# Substitutions in a nanobody against a DUF7723 protein

The target was a DUF7723 domain-containing protein from Eubacteriales.

Target sequence: MQLDIKDVADAADMIINGYAYTQEGKYIRILNLNRPNHAAVIYDDKIVETNMDDIENQIVLDYYLNNKQFMED

Starting nanobody, numbered sequentially along the chain: AVQLQASGGGFVQPGGSLRLSCAASGFTGRSYINNWFRQAPGKEREFVSEIFNSFDLKYYADSVKGRFTISRDNSKNTVYLQMNSLRAEDTATYYCAKGVFDPGVGRSRQYWGQGTQVTVSS

Here is the predicted structure of the unmutated complex.
């Protein structure tokens, strides 16, 4: 199964500095559009699944926490 | 207790196929990423494939793309690696692993299973 970056970007609820954030139920999926084998999942304002390193995890979580009002309905 | 058990290895001729399984217990209520790694004698352990648990994101090492397929059956707590078009260079011990992120400390931990041997030879 191939990941289509354009489809992910088009479906994202927000994009910050090349990271696509997509809400799926209570989970937030994060994909690095420039390095698409880097992904993370946020639940309850915390990362719960990730293949990113500690620095990238903190960056993408901080972007989410500072901007999550743009994802609320 | 957390347990991972890889199985399904064996001897196979070049061009053949094998399906590896990784059965898990002790991960109930946890989120994790599922991994396969392999290690040939005299070489470092290398990444083979990965699948996320929460959604269907799959990744492969370049050396196995198009030949290997990772999948999971969450009702059985089992991850699979379908290996097709096997080559001599695929000979290795294959290990399954689960990566668990602890948000309280902000760190990941890898849990490793025992390996299963795959030998591709004429």
């Amino acid at each position: 199964m191939q990941l289509d970056i354009k489809d992910v970007a088009d479906a994202a609820d927000m994009i910050i500095n090349g990271y696509a954030y997509t809400q799926e139920g209570k989970y937030i999926r994060i994909l690095n559009l420039n390095r698409p084998n880097h992904a993370a999942v946020i639940y309850d304002d915390k990362i719960v699944e990730t293949n990113m390193d500690d620095i990238e995890n903190q960056i993408v979580l901080d972007y989410y926490l500072n901007n999550k009002q743009f994802m609320e309905d | 207790a957390v347990q991972l058990q890889a199985s399904g290895g064996g001897f196979v001729q070049p061009g053949g196929s094998l399906r590896l399984s990784c059965a898990a217990s002790g991960f109930t209520g946890r989120s994790y990423i599922n991994n396969w790694f392999r290690q040939a004698p005299g070489k470092e352990r290398e990444f083979v494939s990965e699948i996320f648990n929460s959604f269907d994101l799959k990744y492969y090492a370049d050396s196995v793309k198009g030949r290997f397929t990772i999948s999971r059956d969450n009702s059985k707590n089992t991850v699979y690696l379908q290996m097709n078009s096997l080559r001599a260079e695929d000979t290795a011990t294959y290990y399954c692993a689960k990566g668990v992120f602890d948000p309280g400390v902000g760190r990941s931990r890898q849990y490793w299973g025992q390996g299963t041997q795959v030998t591709v030879s004429s």

All structures and binding outcomes here were predicted rather than measured.

Step 1. With threonine in place of Ser54, aspartate in place of Gly104 and arginine in place of Ser108, predicted recognition of the target improved. In CDR2, Thr54 kept serine's hydrogen bonds to target Glu49 and added packing against target Tyr27 and Val41. In CDR3, Asp104 formed a new salt bridge with target Lys46, and the long Arg108 hydrogen-bonded to the backbone of target Thr50. Any of these could have helped, and the variant became the incumbent.

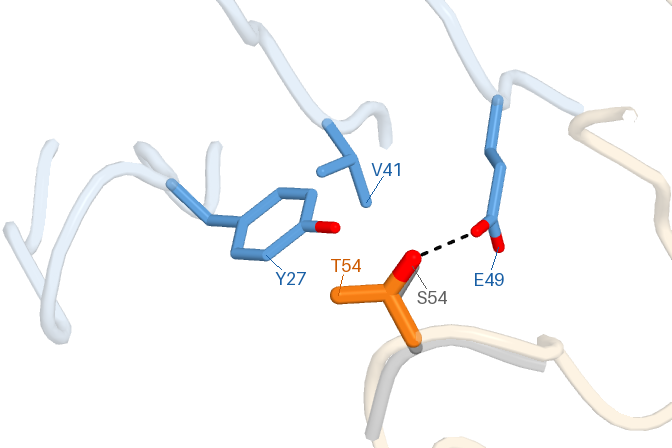
Threonine (orange) in place of Ser54 (gray), with target Tyr27, Val41 and Glu49 in blue. The close-ups each come from a single predicted structure, whose polar contacts are dashed; the text follows the consensus of the predictions, so the two can differ.

Step 2. Incorporating arginine in place of Asn53, valine in place of Phe55 and threonine in place of Lys58 left predicted affinity about the same. Arg53 retained the backbone hydrogen bond to target Glu49, which needs no particular side chain. The smaller Val55 lost target Tyr27, while Thr58 gained a hydrogen bond to the backbone of target Met1. The incumbent stayed.

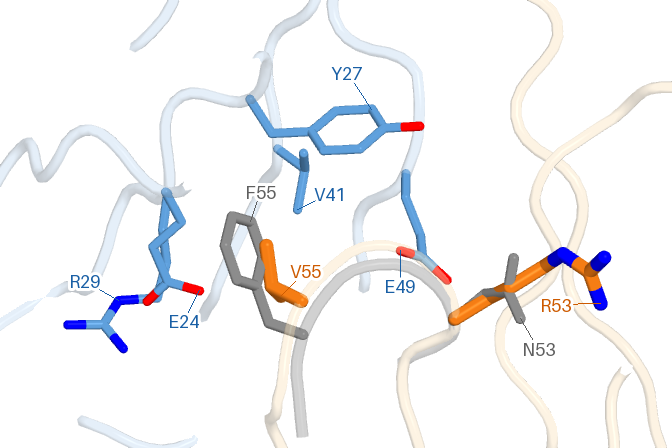
Valine in place of Phe55 and arginine in place of Asn53, with target Tyr27, Arg29 and Glu49.

Step 3. For arginine in place of Asn53, tyrosine in place of Phe101 and glycine in place of Asp104, the prediction was, in a word, worse. Tyr101 still lay against target Ile47 and Thr50 and added target Asn57, but glycine gave up the salt bridge to target Lys46. That loss seemed the likeliest cause, though it was not tested alone.

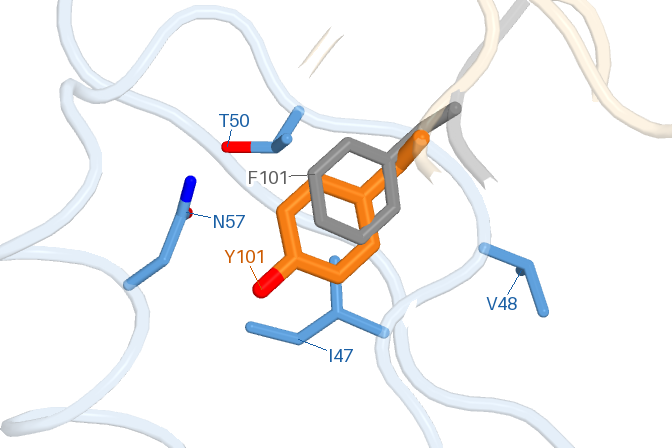
Tyrosine in place of Phe101, with target Ile47, Thr50 and Asn57.

Step 4. The next variant had arginine in place of Asn53, valine in place of Phe55 and tyrosine in place of Phe101, and the computed verdict was a roughly equivalent binder. Val55 lost target Tyr27 and Arg29, while Tyr101 picked up target Asn57. Binder Asp104 was retained this time, which fitted the idea that its removal had hurt in step 3. Nothing was carried forward.

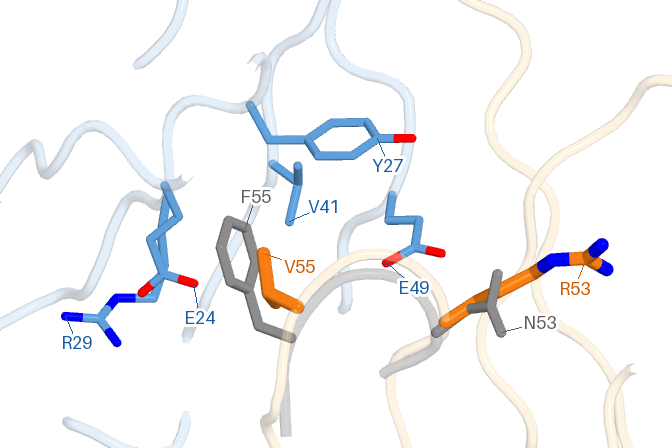
Valine in place of Phe55 and arginine in place of Asn53, with target Glu24, Val41 and Glu49.

Step 5. In the model, tryptophan in place of Phe52, glutamine in place of Tyr59 and asparagine in place of Gly106 appeared to leave the nanobody far worse at binding. Trp52 kept phenylalanine's partners, target Ala39, Val41 and Glu49 through Asn51, and added Ala40. Asn106 gained a hydrogen bond to target Gln58, but binder Gln59 lost the one to the backbone of target Pro36, and binder Leu57 left target Arg29. Those losses, or strain from the larger ring, may have outweighed the gains.

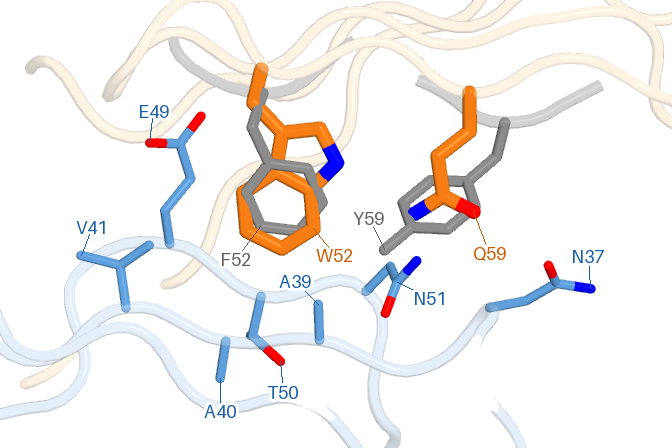
Tryptophan in place of Phe52 and glutamine in place of Tyr59, with target Asn37, Ala39 and Val41.

Step 6. With histidine in place of Tyr32, leucine in place of Lys58 and glutamate in place of Asp104, predicted recognition deteriorated sharply. His32 only grazed target Glu49, as tyrosine had, Leu58 settled against target Met1, and Glu104 preserved the salt bridge. Binder Tyr59 lost its hydrogen bond to target Pro36, but the contacts did not account for so large a decline.

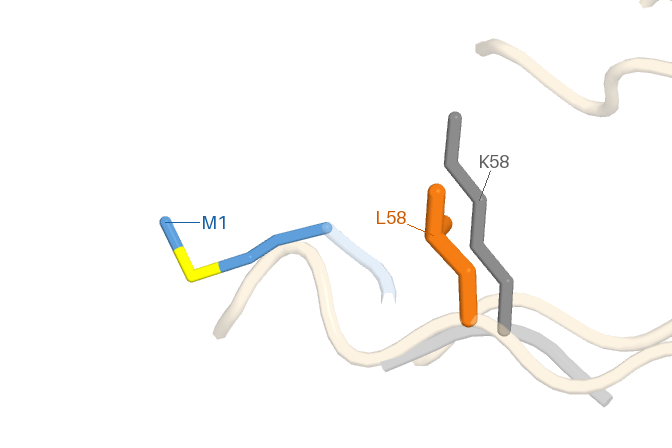
Leucine in place of Lys58, with target Met1.

Step 7. Incorporating arginine in place of Ser31, threonine in place of Ile33 and serine in place of Thr54 greatly reduced predicted affinity. No reliable pose emerged. In the incumbent's CDR1, Ser31 had rested on target Val48, and Ile33 on target Glu49, Thr50 and Asn51. Since Ser54 had been accommodated at the start, the bulky arginine or the smaller, more polar Thr33 was the stronger suspect.

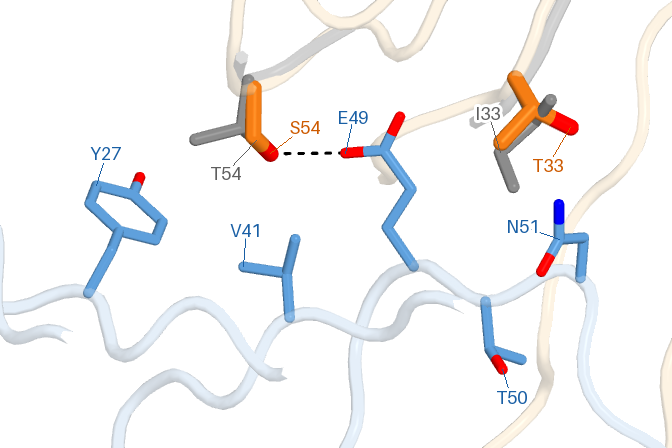
Serine in place of Thr54 and threonine in place of Ile33, with target Tyr27, Glu49 and Asn51.

Step 8. For tyrosine in place of Phe52, lysine in place of Thr54 and asparagine in place of Tyr59, the prediction was, in short, far worse. The nanobody could not be placed with confidence. Plausibly, the added hydroxyl fitted poorly against the target's strands, lysine could not reproduce threonine's close hydrogen bonding to target Glu49, or asparagine fell short of target Pro36.

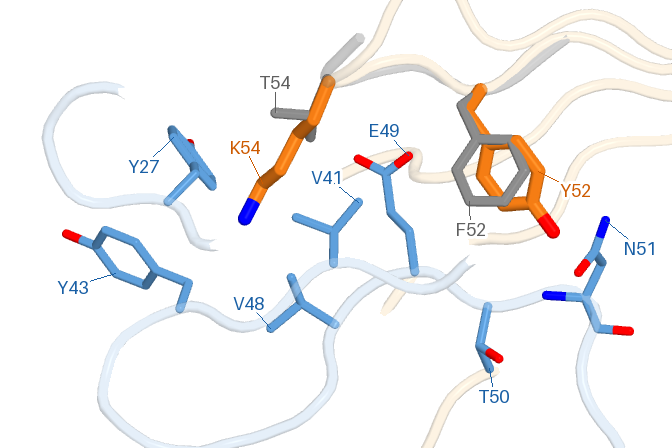
Tyrosine in place of Phe52 and lysine in place of Thr54, laid onto the incumbent's pose, with target Tyr27, Val41 and Glu49.

Step 9. On valine in place of Phe55, tyrosine in place of Phe101 and threonine in place of Arg109, the computed verdict was an improved binder. Val55 kept target Glu24, Arg29 and Val41 but lost Tyr27, Tyr101 packed as phenylalanine had, and neither residue at binder position 109 held a steady contact. The contacts did not explain the gain. This variant differed from that of step 4 only in having Asn53 and Thr109 rather than arginines, so less positive charge may have helped. It became the incumbent.

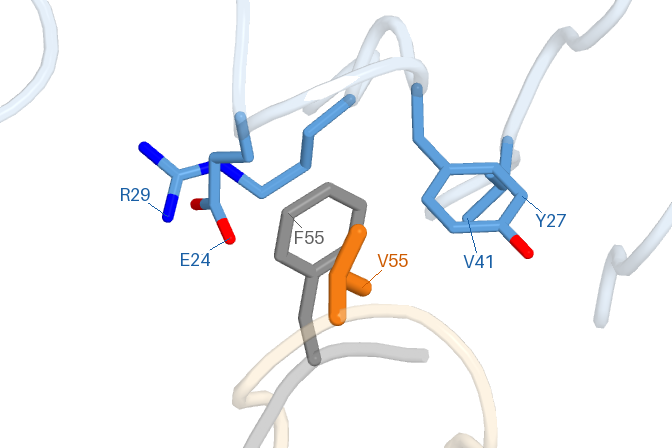
Valine in place of Phe55, with target Glu24, Tyr27, Arg29 and Val41.

Step 10. As modelled, asparagine in place of Ile33, phenylalanine in place of Thr54 and histidine in place of Tyr59 appeared to weaken binding. Asn33 gained a backbone hydrogen bond to target Glu49 but lost isoleucine's packing against Thr50 and Asn51. Phe54 reached target Val48 yet, lacking a hydroxyl, forfeited the side-chain hydrogen bond to Glu49. His59 no longer bonded to target Pro36. A new salt bridge from binder Arg107 to target Asp54 apparently did not compensate.

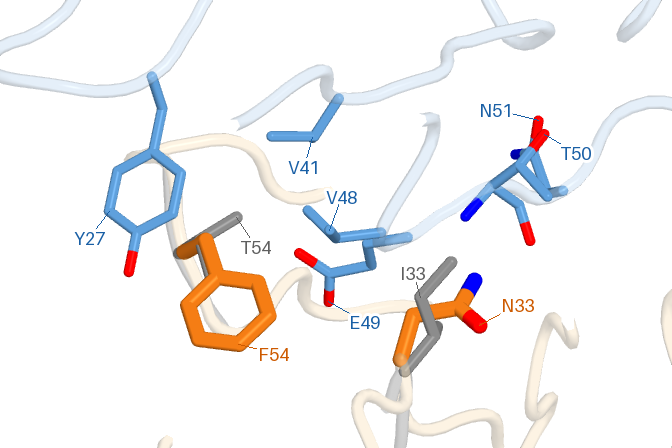
Phenylalanine in place of Thr54 and asparagine in place of Ile33, with target Val48, Glu49 and Asn51.

Step 11. With threonine in place of Asn34, tyrosine in place of Leu57 and threonine in place of Lys58, predicted recognition improved. Leu57 had leaned on target Arg29, whereas Tyr57 lay against target Leu31 and Ala39 and took over the hydrogen bond to the Pro36 backbone from binder Tyr59. Thr58 bonded to the backbone of target Met1, while binder position 34 still made no steady contact. Tyrosine's combination of ring and hydroxyl offered a reasonable, though unisolated, explanation. All three substitutions entered the incumbent.

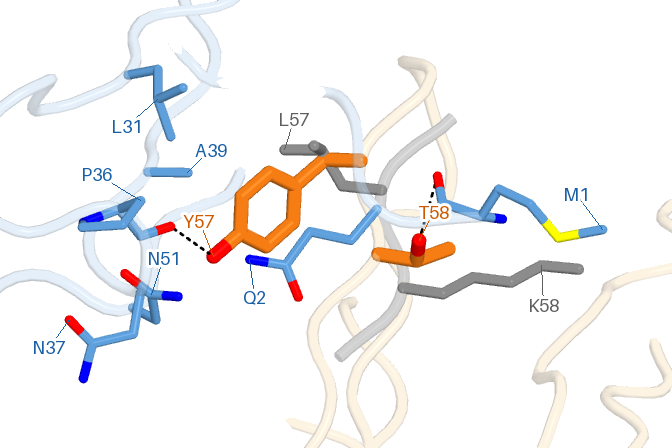
Tyrosine in place of Leu57 and threonine in place of Lys58, with target Met1, Leu31, Pro36 and Ala39.

Step 12. Incorporating arginine in place of Val55, histidine in place of Asp56 and tyrosine in place of Gly106 cut predicted affinity severely. Without a trustworthy pose, the reasons remained conjecture. Arg55 would have brought positive charge near target Arg29, His56 might have disturbed aspartate's backbone hydrogen bonds to target Glu24 and Arg29, and Tyr106 added bulk where glycine had just brushed target Asp54.

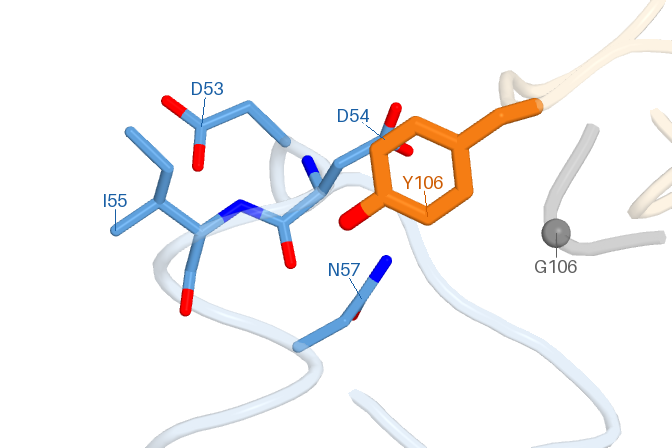
Tyrosine in place of Gly106, laid onto the incumbent's pose, with target Asp53, Asp54, Ile55 and Asn57.

Step 13. For serine in place of Thr54, isoleucine in place of Val55 and leucine in place of Tyr57, the prediction was essentially neutral. Ser54 preserved the hydrogen bonds to target Glu49, and Ile55 covered most of valine's patch. Leu57 shifted to target Leu3, while binder Tyr59 recovered the bond to target Pro36, perhaps cushioning the loss of the neighbouring tyrosine. The incumbent stood.

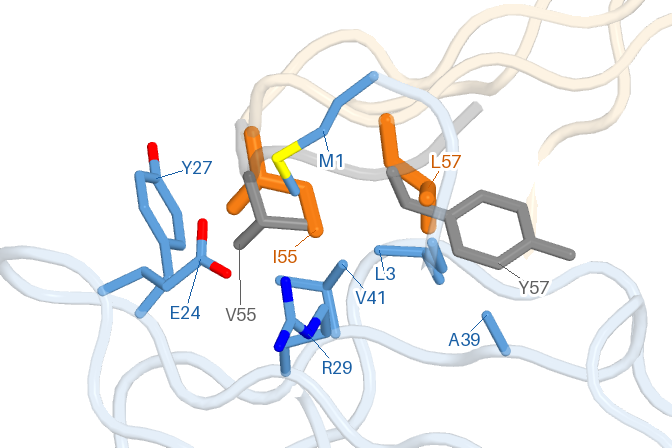
Leucine in place of Tyr57 and isoleucine in place of Val55, with target Leu3, Tyr27, Arg29 and Val41.

Step 14. On tyrosine in place of Asn53, histidine in place of Val55 and methionine in place of Thr58, the computed verdict was a badly impaired binder. Tyr53 kept the backbone bond to target Glu49, and His55 hydrogen-bonded to target Glu24. However, Met58 let go of target Met1, and binder Ser31 lost a hydrogen bond to target Glu49. These losses may have contributed, but hardly explained the size of the drop.

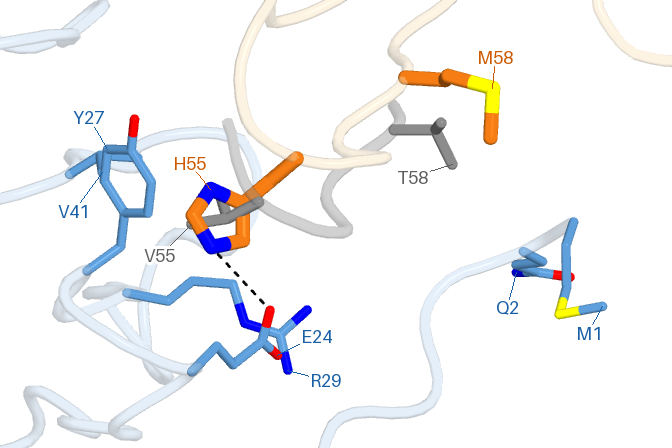
Histidine in place of Val55 and methionine in place of Thr58, with target Met1, Glu24 and Arg29.

Step 15. In the model, valine in place of Phe52, tyrosine in place of Asn53 and tryptophan in place of Pro103 appeared to make binding much weaker. The pose was uncertain. Valine was probably too small to span the target strands as Phe52 had, and replacing the rigid proline beside target Lys46 may have reshaped CDR3. Tyr53, shared with step 14, was also suspect.

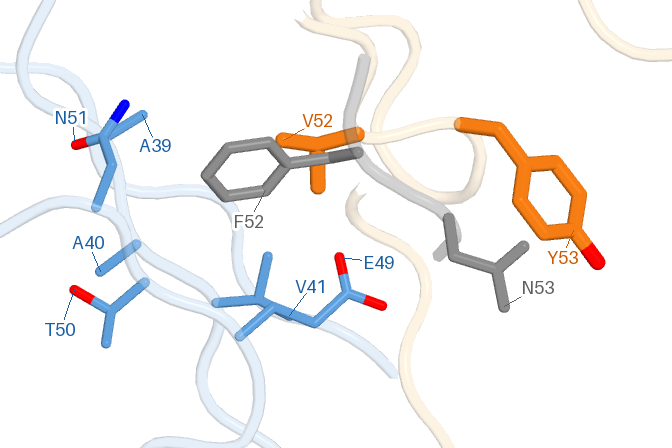
Valine in place of Phe52 and tyrosine in place of Asn53, laid onto the incumbent's pose, with target Ala39, Val41 and Glu49.

Step 16. With leucine in place of Ile33, threonine in place of Val55 and isoleucine in place of Asp104, predicted recognition deteriorated greatly. There was no dependable complex to inspect, but isoleucine could not have kept the salt bridge to target Lys46. Altered branching at Leu33, or the Thr55 hydroxyl near target Tyr27 and Val41, might have added to the cost.

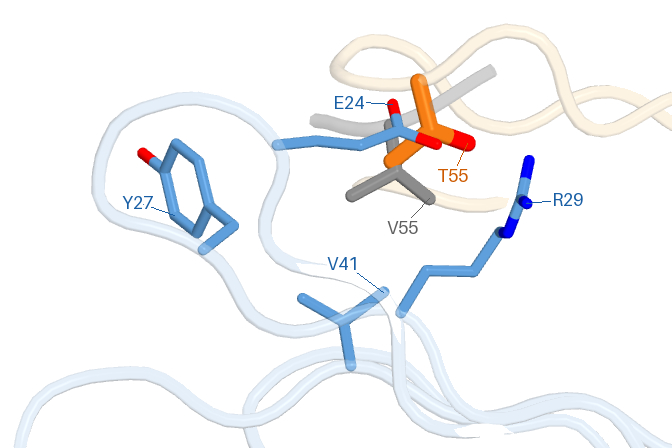
Threonine in place of Val55, laid onto the incumbent's pose, with target Glu24, Tyr27, Arg29 and Val41.

Step 17. Incorporating lysine in place of Ile33, isoleucine in place of Val55 and valine in place of Tyr101 lowered predicted affinity steeply. Again no convincing pose was found. Ile55 had been tolerated in step 13, so suspicion fell on the charged Lys33, where isoleucine had packed against target Glu49 and Asn51, or on losing the ring over target Ile47 and Thr50.

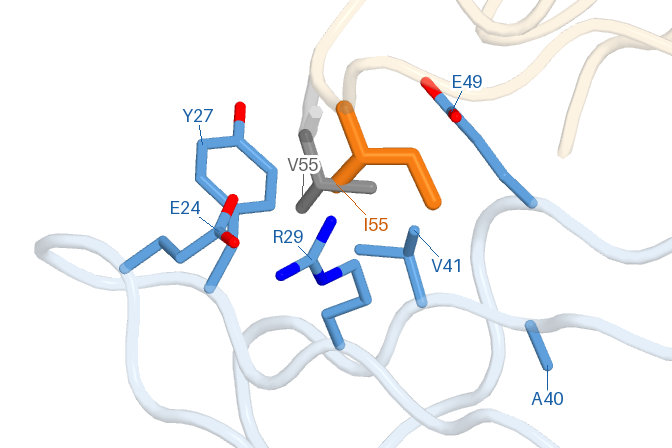
Isoleucine in place of Val55, with target Tyr27, Arg29 and Val41.

The best design was the incumbent from step 11, predicted to bind far better than the starting nanobody. It carried Thr54, Asp104 and Arg108 from step 1, Val55, Tyr101 and Thr109 from step 9, and Thr34, Tyr57 and Thr58 from step 11.

Final sequence: AVQLQASGGGFVQPGGSLRLSCAASGFTGRSYITNWFRQAPGKEREFVSEIFNTVDYTYYADSVKGRFTISRDNSKNTVYLQMNSLRAEDTATYYCAKGVYDPDVGRRTQYWGQGTQVTVSS

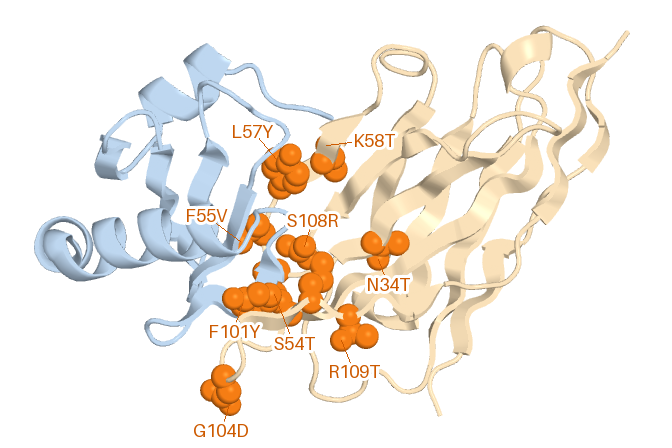
The whole final complex, with the target pale blue, the binder pale orange and side chains that differ from the start as orange spheres.

The predictions favored a binder built around the target strand bearing Glu49. That meant a branched hydrophobic Ile33, a Phe52 ring spanning this strand and its neighbour, and a small hydroxyl side chain at binder position 54 to bond with Glu49. Further along CDR2, they favored valine or isoleucine at 55, a tyrosine at 57 or 59 to reach the backbone of target Pro36, and threonine at 58 for target Met1. In CDR3, they favored an aromatic ring at 101, Pro103 and Asp104 against target Lys46, and Arg108 reaching the backbone of target Thr50 and Met52. Because substitutions always came in groups, each preference remained an inference. On the same terms, the changes to avoid were resizing binder Phe52, putting polar residues at 33 or 55 or bulky ones at 54, and removing the acid at 104.